# Substitutions in a minibinder against a Bifidobacterium bifidum ATP-binding protein

The target, an ATP-binding protein from Bifidobacterium bifidum or possibly one domain of it: MRRLCDALREELAGKGFHGGFALHDNGLMEDIDPDHMTLLGELLNEIAHNIIRHCPAGCEFDCSVMLHDDVAEVTQYNSVTHPADKSETAVSTRMGLGLCRDRLLHIGGMLRTEVEDGTWMLYARVPLTHQT

The starting minibinder, 92 residues long: GTTLYAQVVGEHAFVLLVEPDEDPGYVRVLKLYVDDDGRVTGFPFRVRRGFDLRAFFPFFREISLEELERRVARYPERYERLLRIVRRELAR

Predicted starting complex, target first:
Amino acid sequence: MRRLCDALREELAGKGFHGGFALHDNGLMEDIDPDHMTLLGELLNEIAHNIIRHCPAGCEFDCSVMLHDDVAEVTQYNSVTHPADKSETAVSTRMGLGLCRDRLLHIGGMLRTEVEDGTWMLYARVPLTHQT
Amino acid sequence: GTTLYAQVVGEHAFVLLVEPDEDPGYVRVLKLYVDDDGRVTGFPFRVRRGFDLRAFFPFFREISLEELERRVARYPERYERLLRIVRRELAR
Repeated sequence: MRRLCDALREELAGKGFHGGFALHDNGLMEDIDPDHMTLLGELLNEIAHNIIRHCPAGCEFDCSVMLHDDVAEVTQYNSVTHPADKSETAVSTRMGLGLCRDRLLHIGGMLRTEVEDGTWMLYARVPLTHQT
Repeated sequence: GTTLYAQVVGEHAFVLLVEPDEDPGYVRVLKLYVDDDGRVTGFPFRVRRGFDLRAFFPFFREISLEELERRVARYPERYERLLRIVRRELAR
């Protein structure tokens, strides 16, 4: 997980985006499900991809991943700077994140997104252990 | 005035400072945390008045400055600058 976050942070910086992409690892319990950890990685990739696709170069962003116990919590923000974003950008973002949302709901997690006053906001909760 | 919300887990704390905007239809929010390099990072944004930040970010709890200081007291060098910013914003 650390390597992925570092790689995504470096990629965003290399493409001219300004912001933080931080991993706050407070330790995880045993029996972490590798499929759920893969889903977390796919979510983070989709978040970074959406920043690249939908924000002008130089837009500000912030992404934080808090790992603790058997859960990951993700918060993410970025500026949206043009009126067209409320139509085309939102549809494209929903399609990519819609698959992540469905998979998160299936495992007992959640994904919330909102645009407020030109700021995209995301919260996700990713269970990292089996939920039977 | 300015309201303080936080999530504190182990050595990590995320802070939201929420204050009235000049436009009464909005509130200003500042997210603060200490990043992987030990630097204080902030992200300012604005939401409509009445947007339920607590429902959207269910892990944030309203706390006092004194409680935040107590929760991060084990890491004084890590949080010195963040707490200075919080104190300044609460005093405005």

The site lay mostly across the target's β-strands. It offered aromatic and nonpolar surface at Met66, Tyr77, Met121 and Tyr123, alongside His24 and the acidic Asp62, Glu73, Glu114, Glu116 and Asp117. The binder covered it with four strands and adjoining loops. All structures and binding outcomes described here came from computation, not measurement.

## Round 1: histidine in place of Tyr33

In this binder, histidine in place of Tyr33 left predicted binding about the same. The tyrosine, on the third strand, had packed against target His24 and Asp62 and hydrogen-bonded to the latter. The smaller histidine only grazed them and target Ser64, suggesting that the bond was dispensable. The starting design remained the running best.

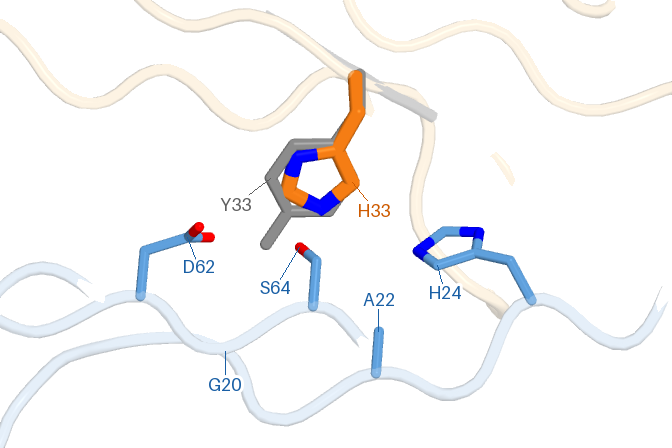
Histidine (orange) in place of binder Tyr33 (gray), with target residues in blue, including His24, Asp62 and Ser64. Each close-up shows one of several predicted models, with close polar atoms joined by dashes; the text goes by what most predictions agree on, which may be fewer bonds.

## Round 2: histidine in place of Phe45, leucine in place of Pro58

The change to histidine at binder position 45 and leucine at 58 hurt predicted binding severely and was discarded. Phe45 had rested on target Tyr77, Thr119 and Met121, and Pro58 on target Tyr123. The variant could not be placed reliably on the target, so its contacts were unknown, and neither substitution could be blamed alone.

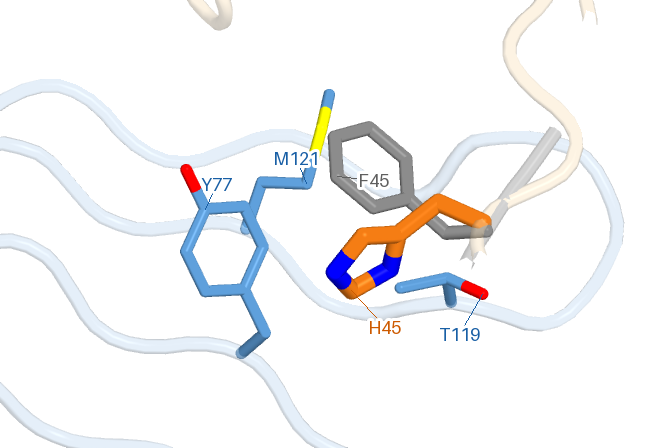
Histidine in place of binder Phe45, overlaid on the earlier design's pose beside target Tyr77, Thr119 and Met121.

## Round 3: glutamine in place of Phe56

As far as modelled binding went, glutamine in place of binder Phe56 was roughly neutral, and it was not kept. The ring had lain across target residues 112–114 and 121–123, while its backbone bonded to target Arg112. Glutamine instead packed against target Tyr77 and Met121 and hydrogen-bonded to Tyr77 and the Leu122 backbone. These polar bonds may have offset the lost packing.

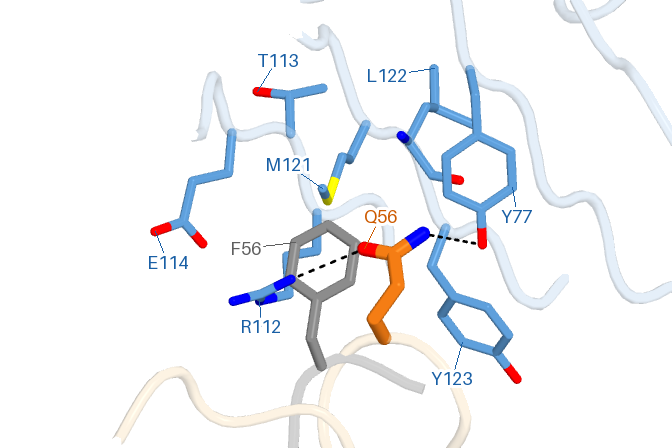
Glutamine in place of binder Phe56, with target Tyr77, Arg112, Met121 and Leu122.

## Round 4: alanine in place of Phe45, tyrosine in place of Phe51

Incorporating alanine at binder position 45 and tyrosine at 51 was predicted to reduce affinity greatly. Alanine retained only a faint touch on target Thr119, giving up Tyr77 and Met121. Tyr51 kept the old ring's packing on target Glu114 and Met121 and hydrogen-bonded to Glu114, but lost Glu116. A gap left at position 45 was a plausible cause, though not an isolated one. The pair was dropped.

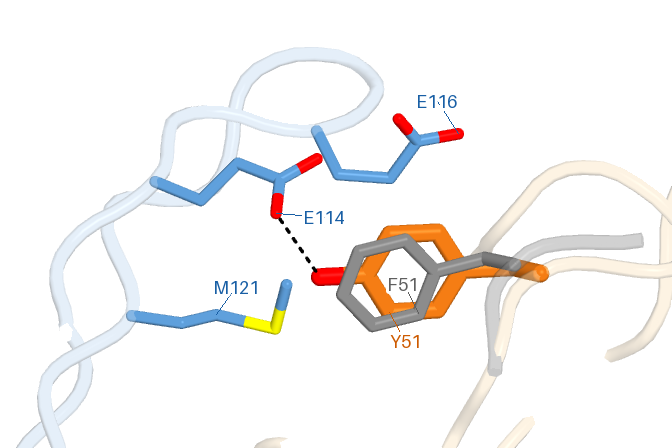
Tyrosine in place of binder Phe51, with target Glu114, Glu116 and Met121.

## Round 5: threonine in place of Leu16, histidine in place of Thr41

With threonine in place of Leu16 and histidine in place of Thr41, the binder's predicted grip tightened. Neither residue at position 16 made steady target contact. Thr41 had brushed target Asp62, and histidine brushed Gly20 as well. Binder Lys31 meanwhile lost its salt bridge to target Asp62 and its hydrogen bonds to Ser64 and Thr75. The contacts did not explain the gain. Both substitutions entered the running best.

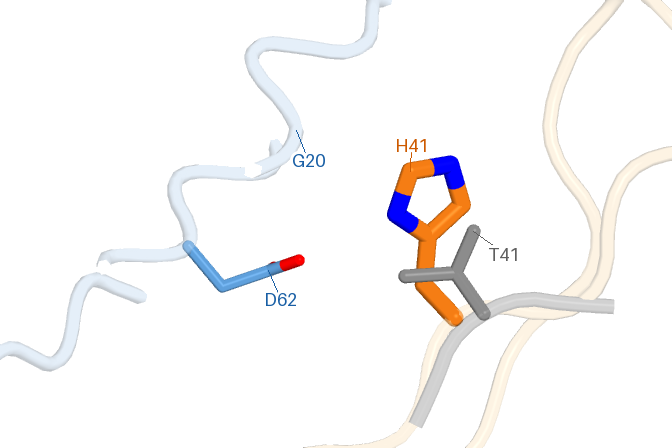
Histidine in place of binder Thr41, with target Gly20 and Asp62.

## Round 6: leucine in place of Phe43, tyrosine in place of Phe51

For leucine in place of Phe43 with tyrosine in place of Phe51, the computed verdict was a greatly impaired binder. Phe43 had spanned target Glu60, Phe61, Asp62, Tyr77 and Asn78, whereas leucine reached only Glu60 and Tyr77. Tyr51 preserved the earlier packing and added a hydrogen bond to target Glu114. Losing a broad, flat ring at 43 or burying a hydroxyl at 51 could each have been costly. Neither was kept.

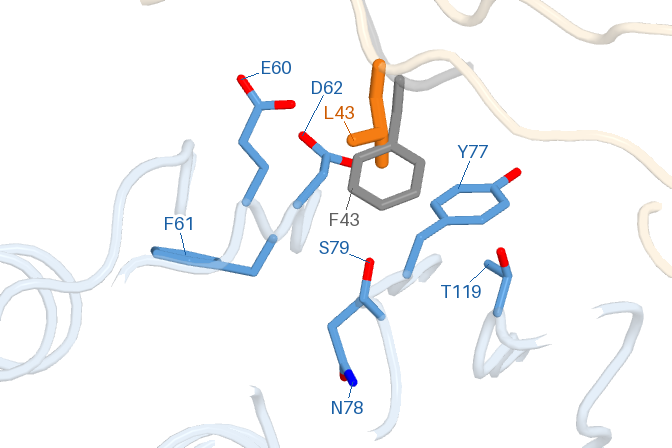
Leucine in place of binder Phe43, with target Glu60, Phe61, Asp62, Tyr77 and Asn78.

## Round 7: alanine in place of His41

In this binder, alanine in place of His41 did not appreciably alter predicted binding. The light contacts with target Gly20 and Asp62 vanished, implying that they had contributed little. The running best retained histidine.

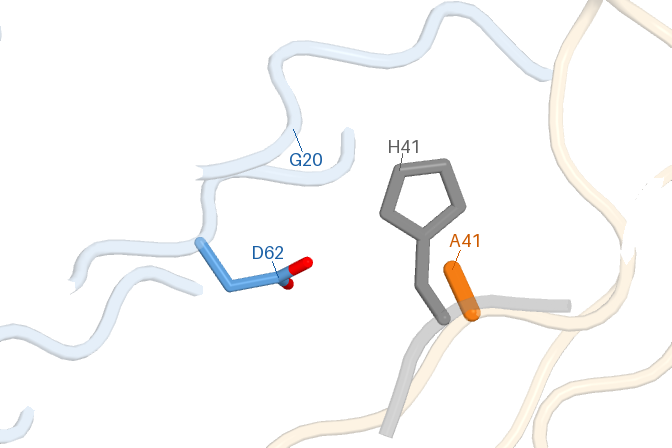
Alanine in place of binder His41, with target Gly20 and Asp62.

## Round 8: leucine in place of Phe51

The change to leucine at binder position 51 hurt modelled binding badly and was rejected. Phenylalanine had covered target Glu114, Glu116 and Met121, but leucine met only Glu116. Nearby, binder Phe56 lost its backbone bond to target Arg112 and its packing on Leu122. Glutamate has a nonpolar stem beneath its charge, and the ring probably bridged those stems and the methionine as leucine could not.

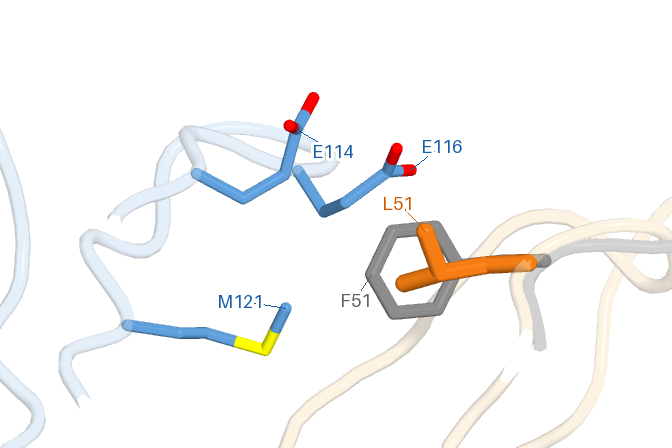
Leucine in place of binder Phe51, with target Glu114, Glu116 and Met121.

## Round 9: threonine in place of Gln7, tryptophan in place of Arg46

For predicted binding, threonine in place of binder Gln7 with tryptophan in place of Arg46 was strongly detrimental. The shorter threonine lost glutamine's hydrogen bond to target Glu73. Arginine had packed and formed a salt bridge with target Asp117, while the uncharged tryptophan merely skimmed Glu116 and Asp117. Either lost pairing with an acid might have mattered, and both substitutions were set aside.

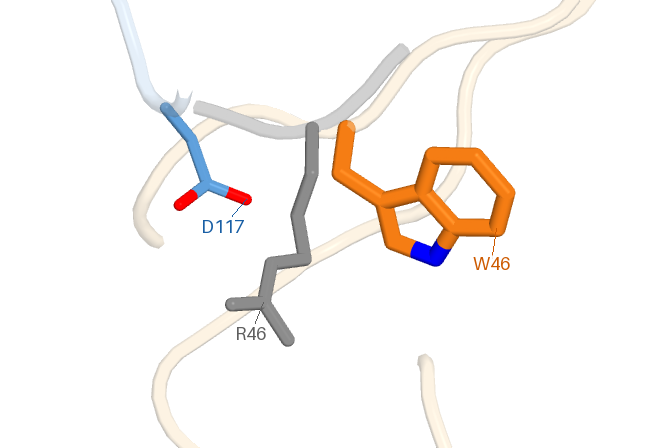
Tryptophan in place of binder Arg46, with target Asp117.

## Round 10: aspartate in place of His12, isoleucine in place of Phe45

Incorporating aspartate at binder position 12 and isoleucine at 45 reduced the computed affinity. Aspartate kept histidine's contacts with target His24 and hydrogen-bonded to Asn26, but no longer packed on Asn26 or Met66. Isoleucine touched the same residues as Phe45 had. Elsewhere in the binder, Lys31 regained its polar bonds while Gln7 and Phe56 lost contacts. The cost could not be assigned to either substitution, and neither went forward.

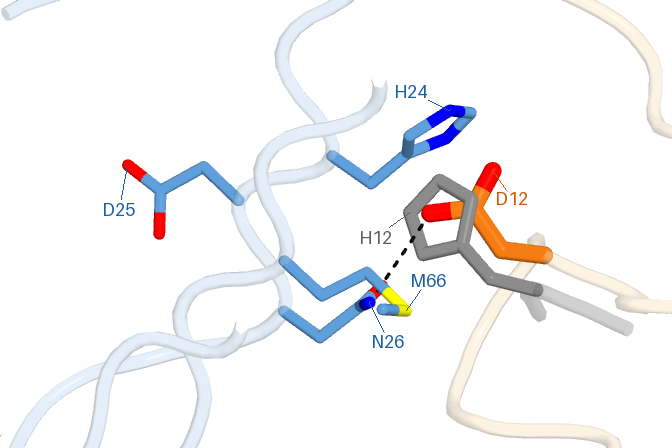
Aspartate in place of binder His12, with target His24, Asn26 and Met66.

## Round 11: methionine in place of Pro58

With methionine in place of Pro58, the binder's modelled grip loosened, so proline stayed. Methionine maintained the packing on target Tyr123 and also reached Met110, so lost contact was not the explanation. Proline restricts the backbone and may have helped hold this loop in shape.

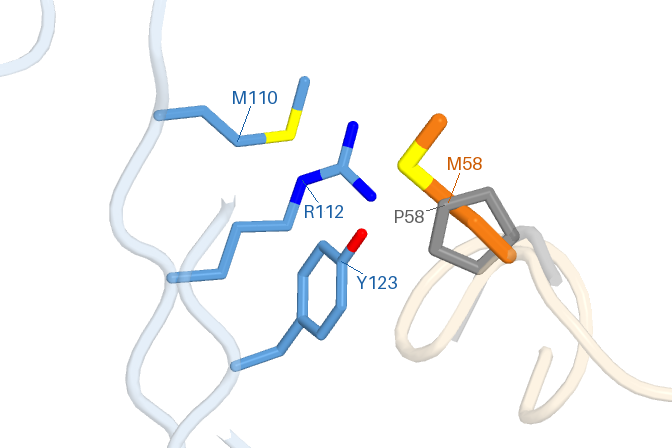
Methionine in place of binder Pro58, with target Met110, Arg112 and Tyr123.

## Round 12: tyrosine in place of Arg48

The predicted verdict on tyrosine in place of Arg48 was an impaired binder, and arginine was retained. The backbone hydrogen bond to target Glu116 survived, but the salt bridge to it disappeared. A positive charge apparently suited this acidic edge better than a neutral ring.

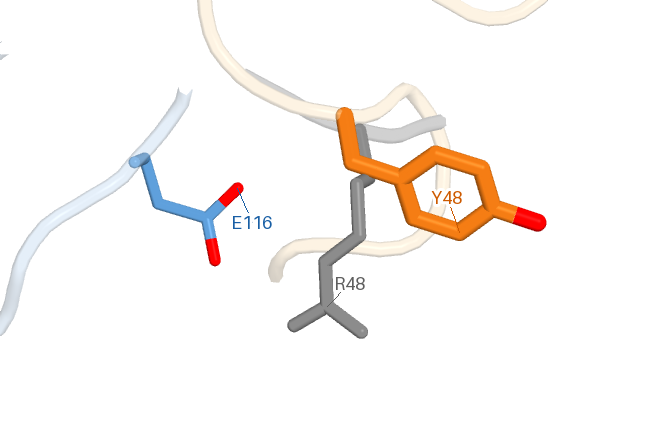
Tyrosine in place of binder Arg48, with target Glu116.

## Round 13: phenylalanine in place of Asp35

In this binder, phenylalanine in place of Asp35 reduced predicted binding and was not adopted. Aspartate had lightly touched target Ala22 and His24, and the ring settled against Ala22. Binder His12 and His41 gained contacts, but His12 lost its hydrogen bond to target His24, and binder Asp36 its salt bridge to target Arg2. Those losses may have outweighed the gains.

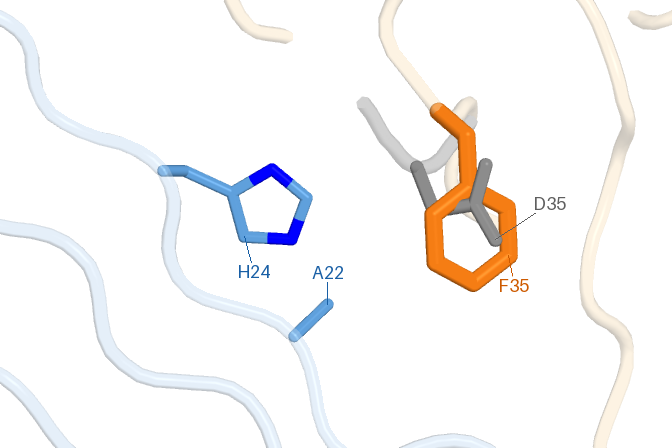
Phenylalanine in place of binder Asp35, with target Ala22 and His24.

## Round 14: serine in place of Ala55

The change to serine at binder position 55 was essentially neutral for computed binding. Both residues hydrogen-bonded to target Arg112 through the backbone, which presumably made the added hydroxyl unimportant. Alanine stayed in the running best.

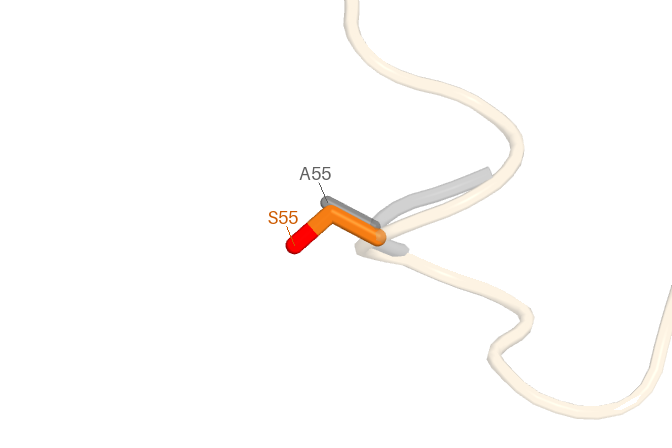
Serine in place of binder Ala55, with no target residue near enough to show.

## Round 15: alanine in place of Phe60

As far as predicted binding went, alanine in place of binder Phe60 was beneficial, and it joined the running best. Neither side chain touched the target steadily. Binder Lys31 recovered its bonds to target Asp62 and Ser64, while binder Val47, Phe56 and Phe57 lost contacts. Removing the bulky ring may have let the loop settle differently, but the contacts gave no direct explanation.

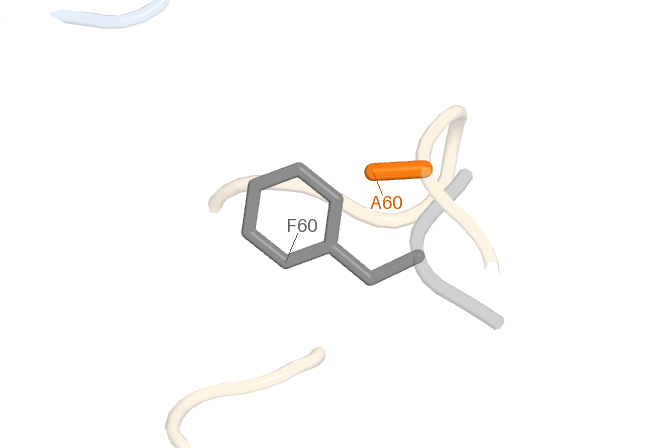
Alanine in place of binder Phe60, with no target residue near enough to show.

## Round 16: isoleucine in place of Phe51

Incorporating isoleucine in place of binder Phe51 sharply reduced the expected affinity, so phenylalanine stayed. Isoleucine still lay against target Glu114 and Glu116 but, like leucine, missed Met121. Binder Val47 regained contact with that methionine without rescuing the result, again suggesting a need for the ring's reach and flat shape.

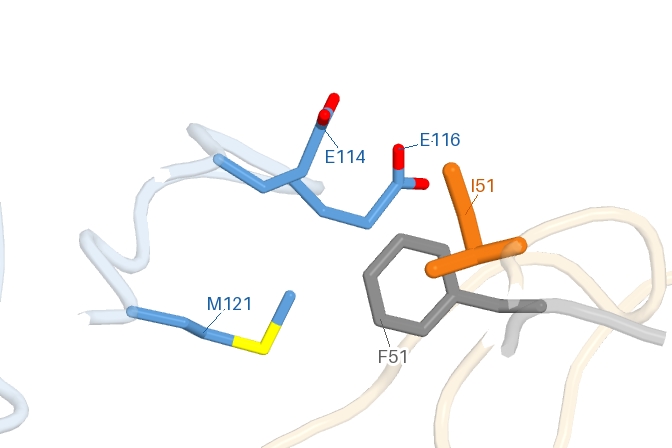
Isoleucine in place of binder Phe51, with target Glu114, Glu116 and Met121.

## Round 17: isoleucine in place of Phe14

With isoleucine in place of Phe14, the binder's predicted grip tightened, and the substitution was kept. On the second strand, phenylalanine had packed against target Met66 and Thr75, whereas isoleucine met His24 and Met66. Binder Gln7 and His12 also closed onto that methionine, and binder Lys31 hydrogen-bonded to the backbone of target Thr75. The smaller, β-branched residue, well suited to strands, may have let its neighbours fit more closely.

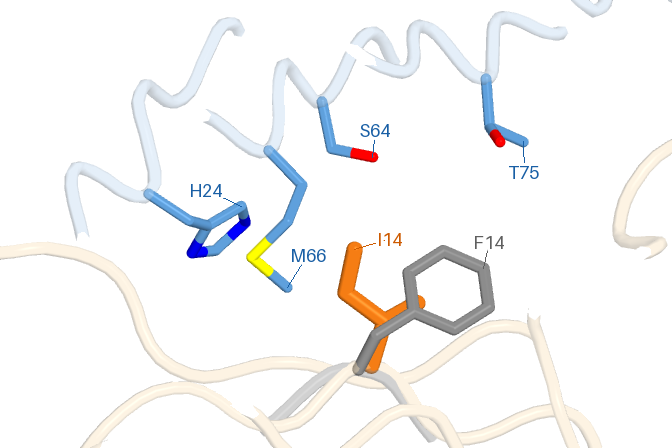
Isoleucine in place of binder Phe14, with target His24, Ser64, Met66 and Thr75.

## The final design

The best design overall carried threonine in place of Leu16, histidine in place of Thr41, alanine in place of Phe60 and isoleucine in place of Phe14. Its predicted binding was far better than that of the starting design, and its interface was modelled with confidence.

Its sequence: GTTLYAQVVGEHAIVTLVEPDEDPGYVRVLKLYVDDDGRVHGFPFRVRRGFDLRAFFPFAREISLEELERRVARYPERYERLLRIVRRELAR

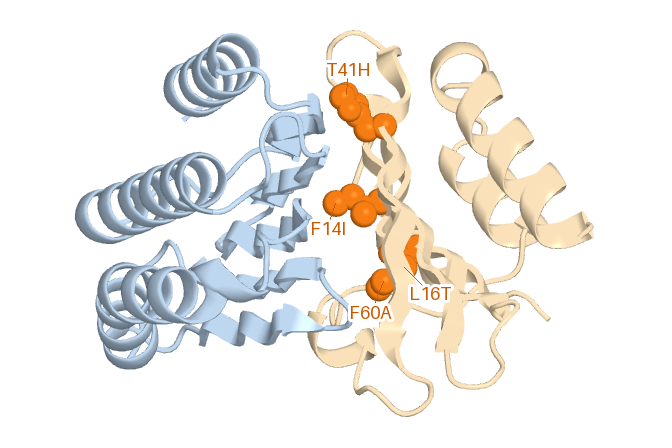
The final complex, with the target pale blue, the binder pale orange and the side chains that differ from the start as orange spheres.

## What this target wants from a binder

The predictions favored phenylalanines at binder positions 43, 45 and 51, covering the surface around target Tyr77 and Met121. The evidence was firmest at 51, where leucine and isoleucine were each very costly alone. Positions 43 and 45 were changed only alongside other substitutions. The ring at binder position 56, despite its wide contacts, was replaceable by glutamine.

Around this patch, the predictions favored positive or polar partners for the target's acids: Arg48 near target Glu116 and, on paired evidence only, Arg46 for target Asp117 and Gln7 for target Glu73. They preferred compact isoleucine at binder position 14 against target Met66, and proline at 58 against target Tyr123. Gains also came with little direct contact, from alanine at 60 and from the Thr16 and His41 pair.

The predictions argued against shrinking the phenylalanines at 43, 45 and 51, exchanging the interface arginines for aromatics, and adding bulk at binder positions 35 or 58, where extra packing came with weaker modelled binding.